A largely helical surface that mixes charged side chains with exposed nonpolar ones poses an awkward problem for a binder: covering it displaces water from both, and buried polar groups need new partners. The target here is a cytochrome c oxidase subunit from Basidiomycota, and the binder is an antibody Fv. None of these binders has been made or assayed, and all structures and effects on binding are computed predictions.

Target sequence: MSDSSEQKSYTLQTASFDARFPNQNQTKHCWQNYVDYHRCINAKGEDFVPCKQFFRAYNSLCPNEWIAKWDEQRESNSFPASLEP

Starting Fv: VH: EVQLVQSGAEVKKPGSSVKVSCKASGGNFRYDVISWVRQAPGQGLEWMGVILVKRGTTNYAQKFQGRVTITADESTSTAYMELSSLRSEDTAVYYCARYLMGKFEPPGIYWGQGTLVTVSS VL: NFMLTQPHSVSESPGKTVTISCTRSSGKISYSIIQWYQQRPGSAPTTVIYEDNKRPSGVPDRFSGSIDSSSNSASLTISGLKTEDEADYYCQSFLLSRLITVFGGGTKLTVL

Predicted complex (target, then binder):
């Protein structure tokens, strides 16, 4: 699944097809889309259109309390995974 | 099919509050991002704040911080903006705008018809 | 954060083409998502361009949007101008990660 349009298209390998978690439950998909969103905006800028696909996915899949916890961890530099592209 | 219908015009006295409603139809309200924007007579569009409906997360423009409250009620698909401590310079048309952010919706930005709020003695 | 700057007014004759600019004050415009809104007198804004260059259903193809990295600006181009195009035009970007909106100051288009 590739979302390509104009010069602003951007696809992370894991985002278009999550080959690392082919049989995982929605919990793994929630986490991966959250991470991919933040990696994408760090790589391309916070207003980059193709990053929005990851936001749409994690906002639909993740419980609100997980998102709030992860947001707090990012703000306090204690997030448990690398958000570098 | 995507619509926003706002509550009717209001006349208010200085020092009071106003609460404007914005009822959505079509799309999936739960995943909307709802912005509130006002326009004083003869002026441009002025952003007031936003709510991410699913999470209930809000952010307000600094100018309105402390006076504005934006809420949403999923059961009625309705967003609200309340502005307190009204002054004459708050006389304006107040708009809501919805950005469709659901996973299964084409993106789009749709505006309400506007609500005139007049603040006078 | 950044500002979006528009000319205060532009004018052009019916049948001609006009371009309205929207310049980003800091950072690169190529990383912005730009919307364009039309507001006729006494009416609510309506969307004529979203995501830089896409038209909503019902918007005629004589409205087009573009990005110019060299001038760090976005543009709304209206060809085949009609008197009904006389309106105020606003550019806008929404910063999803920060939940904030940036509007341009608006441009009054006069068709004479």
């Amino acid at each position: 699944m590739s979302d390509s349009s104009e010069q602003k298209s951007y696809t992370l390998q894991t985002a278009s097809f999550d080959a690392r978690f082919p049989n995982q439950n929605q919990t793994k998909h929630c986490w991966q889309n959250y991470v991919d969103y933040h990696r994408c905006i760090n790589a391309k800028g916070e207003d980059f259109v193709p990053c929005k696909q990851f936001f749409r996915a994690y906002n639909s899949l993740c419980p609100n309390e997980w998102i709030a916890k992860w947001d707090e961890q990012r703000e306090s530099n204690s997030f448990p995974a690398s958000l570098e592209p | 099919e995507v619509q926003l219908v706002q509550s009717g015009a209001e006349v208010k006295k200085p020092g009071s509050s106003v609460k404007v409603s914005c009822k959505a139809s079509g799309g999936n309200f739960r995943y909307d991002v709802i912005s509130w924007v006002r326009q004083a007579p003869g002026q441009g569009l002025e952003w007031m704040g936003v709510i991410l409906v699913k999470r209930g997360t809000t952010n307000y423009a600094q100018k309105f911080q402390g006076r504005v409250t934006i809420t949403a009620d999923e059961s009625t698909s309705t967003a609200y903006m309340e502005l307190s401590s009204l002054r004459s310079e708050d006389t304006a048309v107040y708009y809501c705008a919805r950005y469709l952010m659901g996973k299964f919706e084409p993106p789009g930005i749709y505006w309400g018809q506007g609500t005139l709020v007049t603040v006078s003695s | 954060n950044f500002m979006l700057t528009q000319p205060h007014s532009v004018s052009e004759s019916p049948g001609k083409t006009v371009t309205i600019s929207c310049t980003r004050s800091s950072g690169k415009i190529s990383y912005s998502i730009i919307q364009w809104y039309q507001q006729r007198p006494g009416s609510a804004p309506t969307t004529v361009i979203y995501e830089d260059n896409k038209r909503p259903s019902g918007v005629p193809d004589r409205f087009s949007g573009s990005i110019d990295s060299s001038s760090n600006s976005a543009s709304l181009t209206i060809s085949g101008l009609k008197t009904e195009d006389e309106a105020d035009y606003y550019c806008q970007s929404f910063l999803l990660s920060r939940l904030i909106t940036v509007f341009g100051g608006g441009t009054k288009l006069t068709v004479l």

Binder residues are marked HC (heavy chain) or LC (light chain), and unmarked residues belong to the target. Numbering is sequential along each chain and follows no antibody scheme. Each mutant is built on and compared with the parent, the best design up to that point.

## Mutant 1: LC Asp52Asn

LC Asp52, in CDR-L2, forms a salt bridge with target Lys8. Replacing it with asparagine gives a better predicted binder, which becomes the parent. The amide only grazes Val49, but contacts appear elsewhere: LC Tyr31 meets Gly45, LC Glu51 lies against Lys52, and LC Leu96 makes a backbone hydrogen bond with Asp47. The benefit may therefore come from a resettling of the light-chain loops.

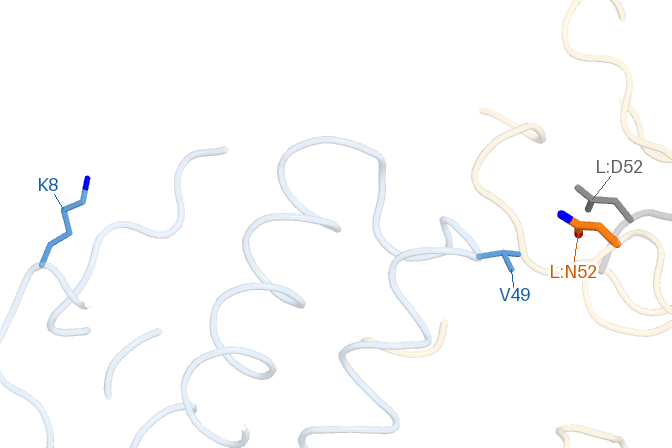
LC Asp52Asn, with the old side chain in gray, the new one in orange, and target Lys8 and Val49 in blue. Each close-up shows one of several predicted models, with close polar atoms joined by dashes; the text counts only contacts that most of the models share.

## Mutant 2: HC Lys54Ser/LC Ser97Lys

HC Lys54 hydrogen-bonds to Asn64 and to the backbone of Asn59 and Cys62, while LC Ser97 hydrogen-bonds to Glu46. The double mutant ranks far worse. It cannot be placed reliably on the target, so its contacts are unknown. Serine is probably too short to maintain the lysine's network, although either mutation could be responsible.

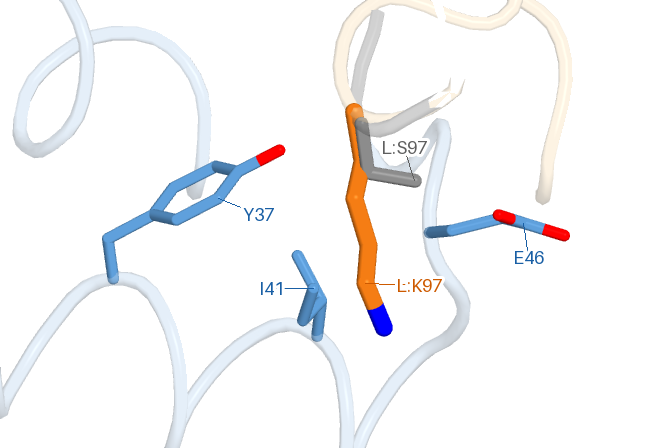
LC Ser97Lys, overlaid on the parent's pose, with target Tyr37, Ile41 and Glu46.

## Mutant 3: HC Tyr99Glu

In CDR-H3, HC Tyr99 rests against target Lys52. With glutamate in its place, the modelled interface improves greatly, and the mutation is carried forward. The carboxylate forms a salt bridge with Lys52, which likely suits that charged side chain better than an aromatic ring does. HC Leu100 also gains a backbone hydrogen bond with Arg56, LC Ile33 reaches Phe48, and LC Glu51 reaches Val49.

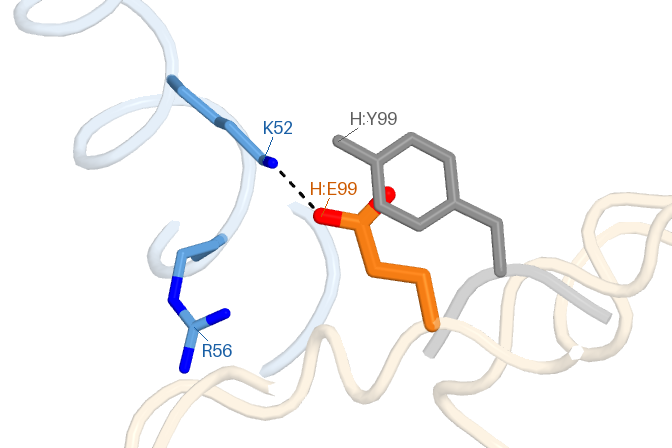
HC Tyr99Glu with target Lys52 and Arg56.

## Mutant 4: HC Pro107Leu/LC Leu95Thr

Both original residues make only glancing contact, HC Pro107 with Arg56 and LC Leu95 with Glu46 and Asp47. Changing them together yields a much poorer predicted binder with no dependable binding orientation. Such light contacts do not explain the loss. One or both residues may instead support the shape of their CDR3 loops.

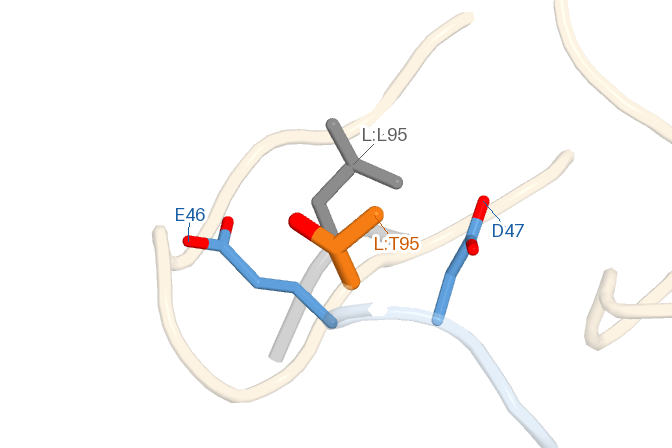
LC Leu95Thr beside target Glu46 and Asp47.

## Mutant 5: LC Ser30Trp/LC Glu51Val

LC Ser30 brushes Phe48, whereas LC Glu51 lies against Val49 and Lys52 and forms a salt bridge with the latter. The two mutations are predicted to weaken binding sharply. The tryptophan finds no stable partner, and the valine scarcely reaches Val49. HC Lys103 also loses its packing with Ala57 and Leu61, and LC Ile33 leaves Phe48. The missing salt bridge is a plausible cause, but this pair does not isolate it.

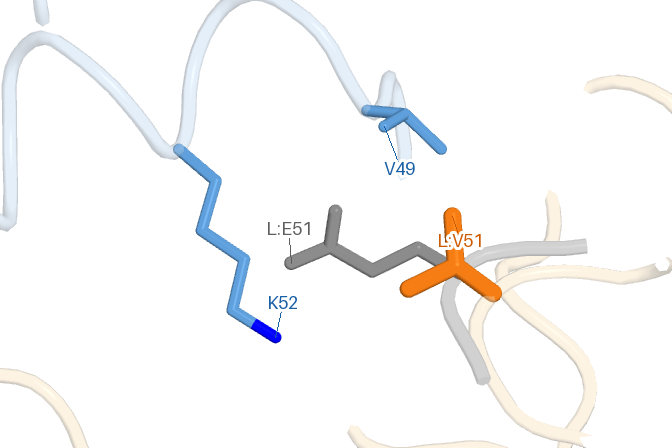
LC Glu51Val with target Val49 and Lys52.

## Mutant 6: HC Lys103Asn

HC Lys103 lies across Ala57 and Leu61 and makes a backbone hydrogen bond with Ser60. The asparagine mutant ranks worse. The new residue touches Arg56 and Ala57 but no longer engages Ser60 or Leu61, suggesting that a short polar side chain covers this stretch of helix poorly.

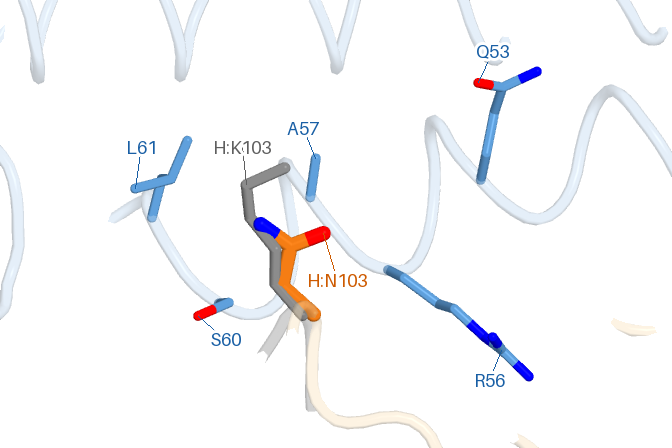
HC Lys103Asn with target Gln53, Arg56, Ala57, Ser60 and Leu61.

## Mutant 7: HC Lys103Glu

Glutamate reverses the charge of the same lysine, next to Ala57, Ser60 and Leu61. Predicted binding is essentially unchanged. HC Glu103 keeps the Ala57 contact and the backbone hydrogen bond with Ser60, though it does not touch Leu61. Positive charge thus appears unnecessary here, and the Leu61 contact alone seems dispensable.

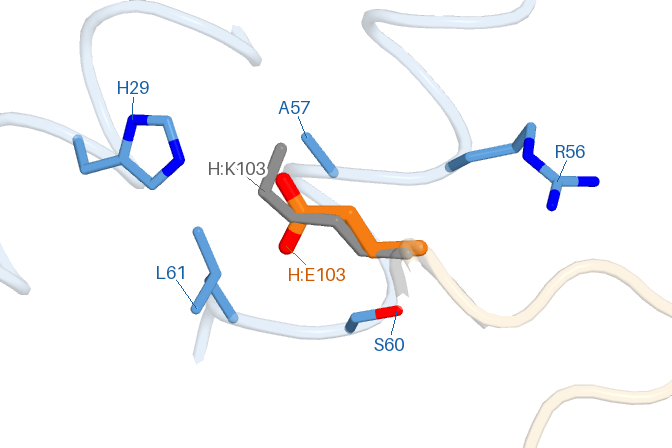
HC Lys103Glu with target His29, Arg56, Ala57, Ser60 and Leu61.

## Mutant 8: HC Tyr31Asn/HC Arg55His

HC Tyr31 sits against Ser60, and HC Arg55 touches Ile67 while forming a salt bridge with Asp71. When both are replaced, the modelled interface deteriorates severely, leaving the position of the Fv uncertain. Histidine is shorter than arginine and mostly neutral, so it probably cannot sustain the salt bridge. Removal of the tyrosine ring may contribute too.

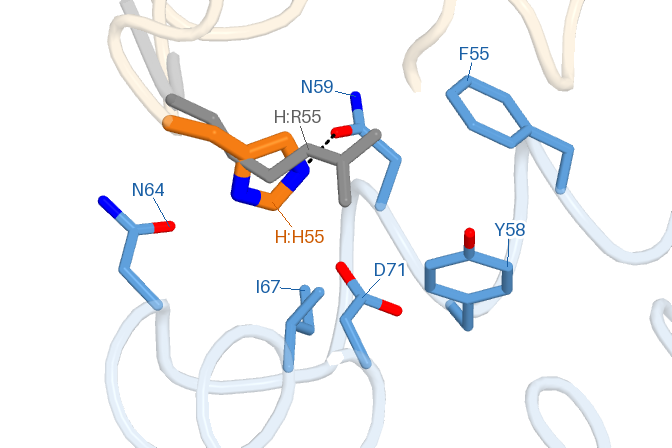
HC Arg55His with nearby target residues, including Asn64, Ile67 and Asp71.

## Mutant 9: HC Leu52Glu/LC Leu96Arg

HC Leu52 and LC Leu96 both contact target Phe55, and the latter also makes a backbone hydrogen bond with Asp47. With charged residues at both positions, the mutant ranks far worse and adopts no well-defined pose. The likely difficulty is placing charges against an exposed phenyl ring, though the share of each mutation is unknown.

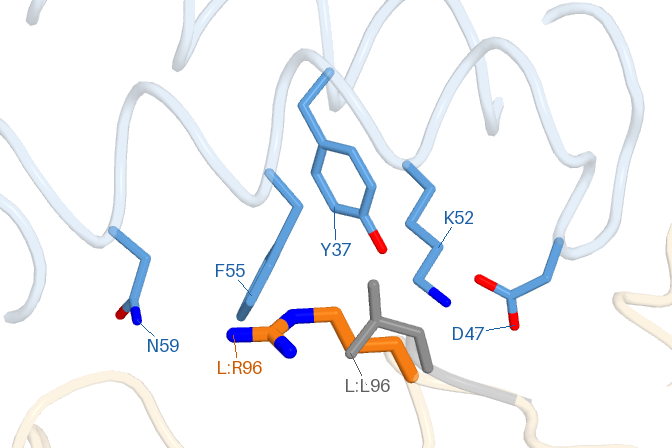
LC Leu96Arg, overlaid on the parent's pose, with target Tyr37, Asp47, Lys52, Phe55 and Asn59.

## Mutant 10: HC Pro106Tyr

HC Pro106 has only marginal contact with Arg56. Substituting tyrosine leaves the ranking about level, and the parent is retained. The ring makes no persistent contact with the target, while HC Lys103 loses touch with Leu61 and LC Ile33 with Lys52. The position probably tolerates bulk because it lies at the edge of the interface.

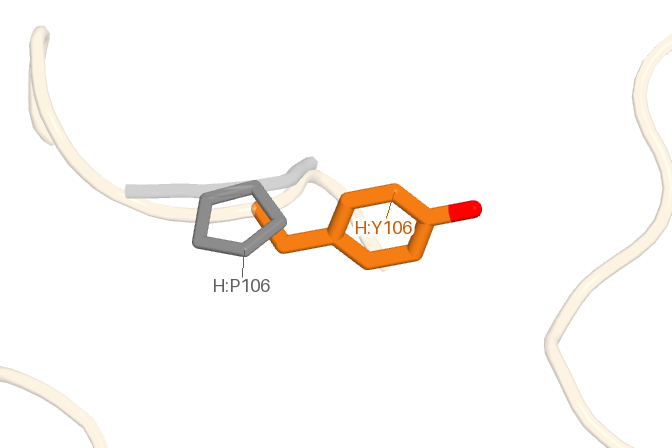
HC Pro106Tyr, with no target residue near enough to be drawn.

## Mutant 11: HC Lys103Arg

Arginine preserves the charge of HC Lys103, which contacts Ala57, Ser60 and Leu61. The result is a comparable predicted binder and is not carried forward. HC Arg103 lies along all three residues, but the backbone hydrogen bond with Ser60 is absent, as is the contact of LC Ile33 with Lys52. Its long side chain seems to cover the patch about as well as lysine does.

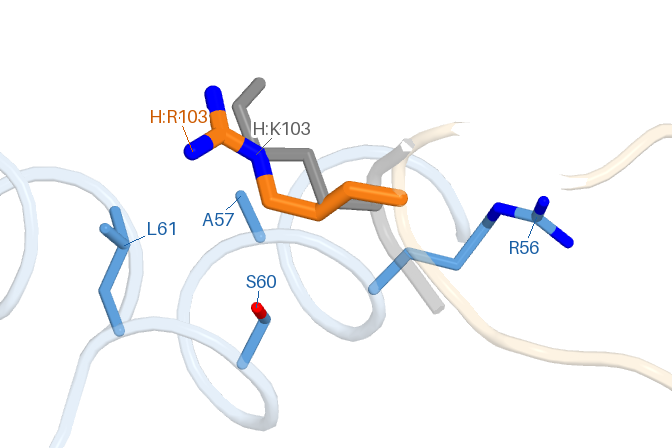
HC Lys103Arg with target Arg56, Ala57, Ser60 and Leu61.

## Mutant 12: LC Glu51Ala

LC Glu51, which touches Val49 and pairs with Lys52, is now changed on its own. Alanine is predicted to weaken binding greatly. It has no lasting contact with the target, and HC Lys103 slips from Leu61. This supports the inference that the glutamate's packing and salt bridge are important, and that their loss could suffice to explain mutant 5.

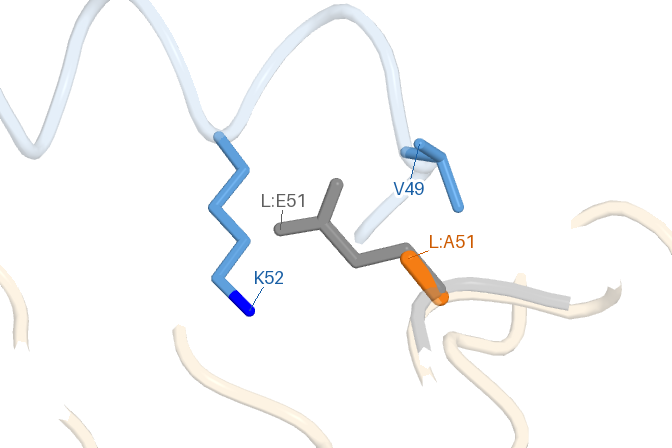
LC Glu51Ala with target Val49 and Lys52.

## Mutant 13: HC Lys103Ile/LC Ile33Asp

HC Lys103 engages Ala57, Ser60 and Leu61, while LC Ile33 touches Asp47, Phe48, Val49 and Lys52. The double mutant ranks better and becomes the parent. HC Ile103 packs against Arg56, Ala57, Ser60 and Leu61, and LC Asp33 keeps the Val49 contact while adding a salt bridge to Lys52. Nonpolar coverage of the helix and further charge pairing are both plausible benefits, but neither mutation is examined alone.

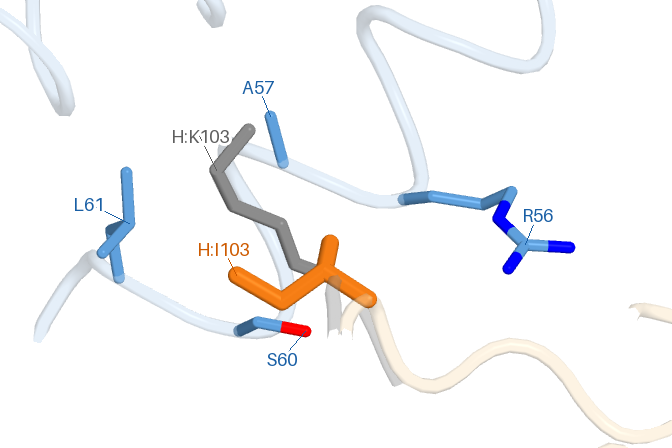
HC Lys103Ile with target Arg56, Ala57, Ser60 and Leu61.

## Mutant 14: HC Arg55Tyr

In this parent, HC Arg55 runs along Asn64 and Ile67 and pairs with Asp71. Tyrosine makes the Fv a poorer predicted binder. It retains the packing, extends it to Ala68 and hydrogen-bonds to that residue's backbone. However, the salt bridge disappears, along with a backbone hydrogen bond between HC Glu105 and Arg56. The added contacts apparently do not compensate for these losses.

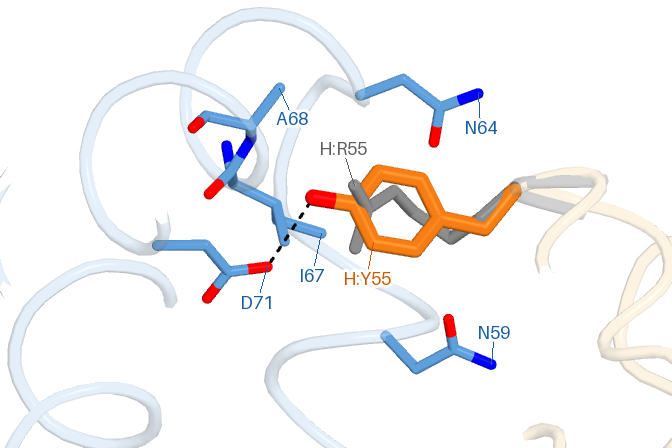
HC Arg55Tyr with target Asn59, Asn64, Ile67, Ala68 and Asp71.

## Mutant 15: LC Leu96Asp

LC Leu96 leans on Phe55 and shares a backbone hydrogen bond with Asp47. On mutation to aspartate, the modelled interface deteriorates markedly. Both contacts vanish, and the carboxylate sits near the like charge of Glu46. LC Arg98 loses its salbridge with Glu46 and ends up near the positive Lys52. Repulsion and lost nonpolar packing probably outweigh a new hydrogen bond between LC Ser97 and Tyr37.

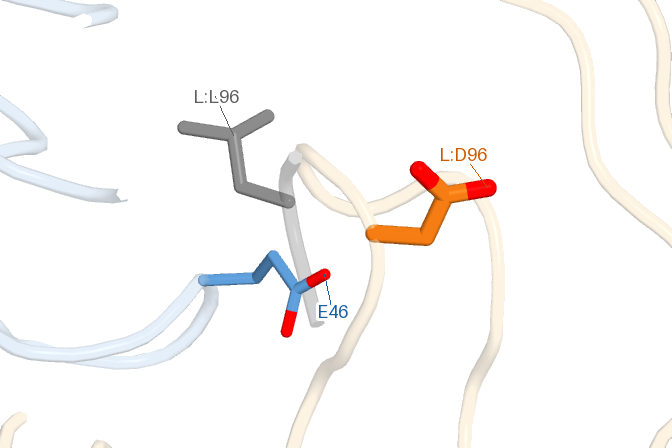
LC Leu96Asp near target Glu46, with the parent overlaid on the mutant's pose.

## Mutant 16: LC Tyr31Phe

LC Tyr31 packs against Lys44 and Phe48, and its backbone hydrogen-bonds to that of Phe48. Phenylalanine has little effect on predicted binding, so the parent stands. All these interactions persist, which suggests that the ring and main chain do the work and the hydroxyl adds little.

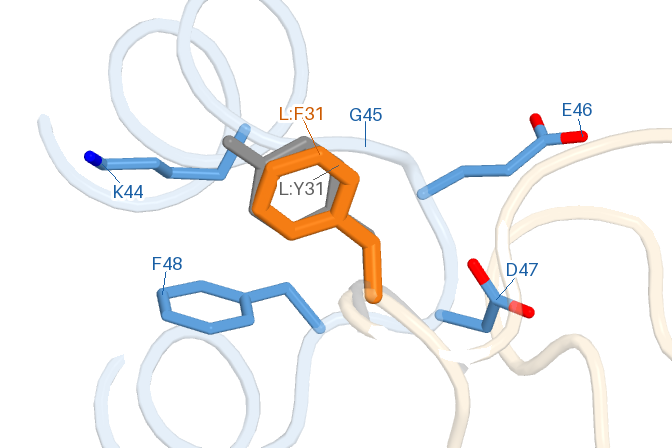
LC Tyr31Phe with the target segment from Lys44 to Phe48.

## Mutant 17: HC Leu52Ile

HC Leu52, in contact with Phe55, is exchanged for its isomer. The mutant ranks about equal to the parent, and leucine is kept. Isoleucine meets the same ring, so the precise branching of this nonpolar side chain appears unimportant.

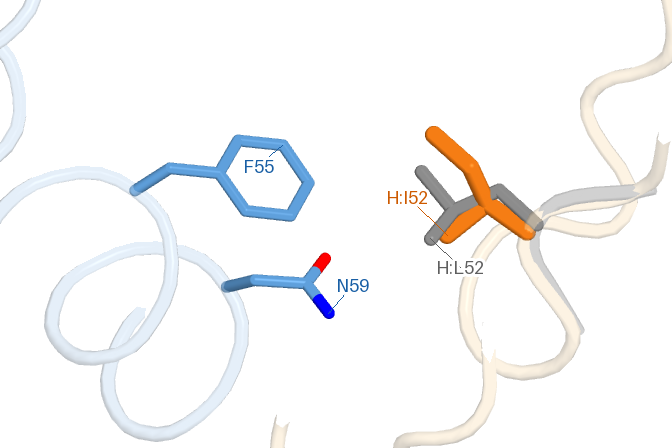
HC Leu52Ile with target Phe55 and Asn59.

## Mutant 18: HC Leu52Asp

Aspartate replaces the same leucine beside Phe55. This mutation is predicted to weaken binding. HC Asp52 only skims Phe55 and Asn59, probably because a short, charged side chain offers the ring little nonpolar surface and is costly to desolvate. That reading fits both the tolerance of isoleucine and the poor ranking of mutant 9, which has glutamate here.

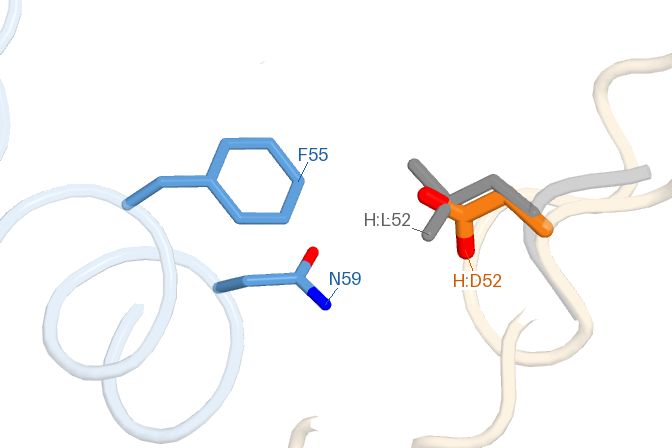
HC Leu52Asp with target Phe55 and Asn59.

## The resulting design

Mutant 13 is the best design overall, carrying HC Tyr99Glu/HC Lys103Ile/LC Ile33Asp/LC Asp52Asn. It ranks far better than the starting Fv, and its interface is predicted with confidence.

Final Fv: VH: EVQLVQSGAEVKKPGSSVKVSCKASGGNFRYDVISWVRQAPGQGLEWMGVILVKRGTTNYAQKFQGRVTITADESTSTAYMELSSLRSEDTAVYYCARELMGIFEPPGIYWGQGTLVTVSS VL: NFMLTQPHSVSESPGKTVTISCTRSSGKISYSDIQWYQQRPGSAPTTVIYENNKRPSGVPDRFSGSIDSSSNSASLTISGLKTEDEADYYCQSFLLSRLITVFGGGTKLTVL

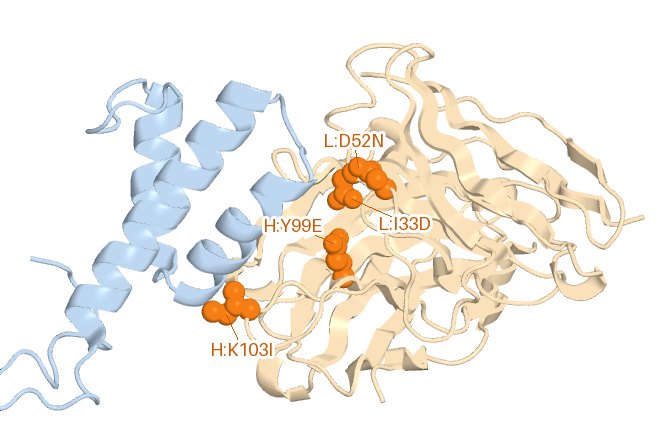
The final complex, with the target in pale blue, the binder in pale orange, and side chains that differ from the start as orange spheres.

## What the predictions favor

The predictions favor acidic side chains around target Lys52. Single mutations support glutamate at HC 99 and LC 51, whereas aspartate at LC 33 is supported only as part of a pair. Acid is not preferred everywhere: at LC 52, neutral asparagine ranks better despite giving up a salbridge to Lys8.

Target Phe55 is best served by aliphatic partners, namely leucine or isoleucine at HC 52 and leucine at LC 96. Either tyrosine or phenylalanine at LC 31 suits Lys44 and Phe48. HC 103 accepts either charge, and isoleucine in the best design, and every tolerated residue there stays in contact with both Ala57 and Ser60. Arginine is favored at HC 55, opposite Asp71. The hydrogen bonds of HC Lys54 and the pairing of LC Arg98 with Glu46 also seem worth preserving, though neither is probed in isolation.

The changes to avoid, on these predictions, are charged residues against Phe55, an acid at LC 96 near Glu46, asparagine at HC 103, and removal of the salt bridges to Lys52 or Asp71. Even lightly engaged residues such as HC Pro107 and LC Leu95 call for caution, since replacing them together carries a large predicted cost.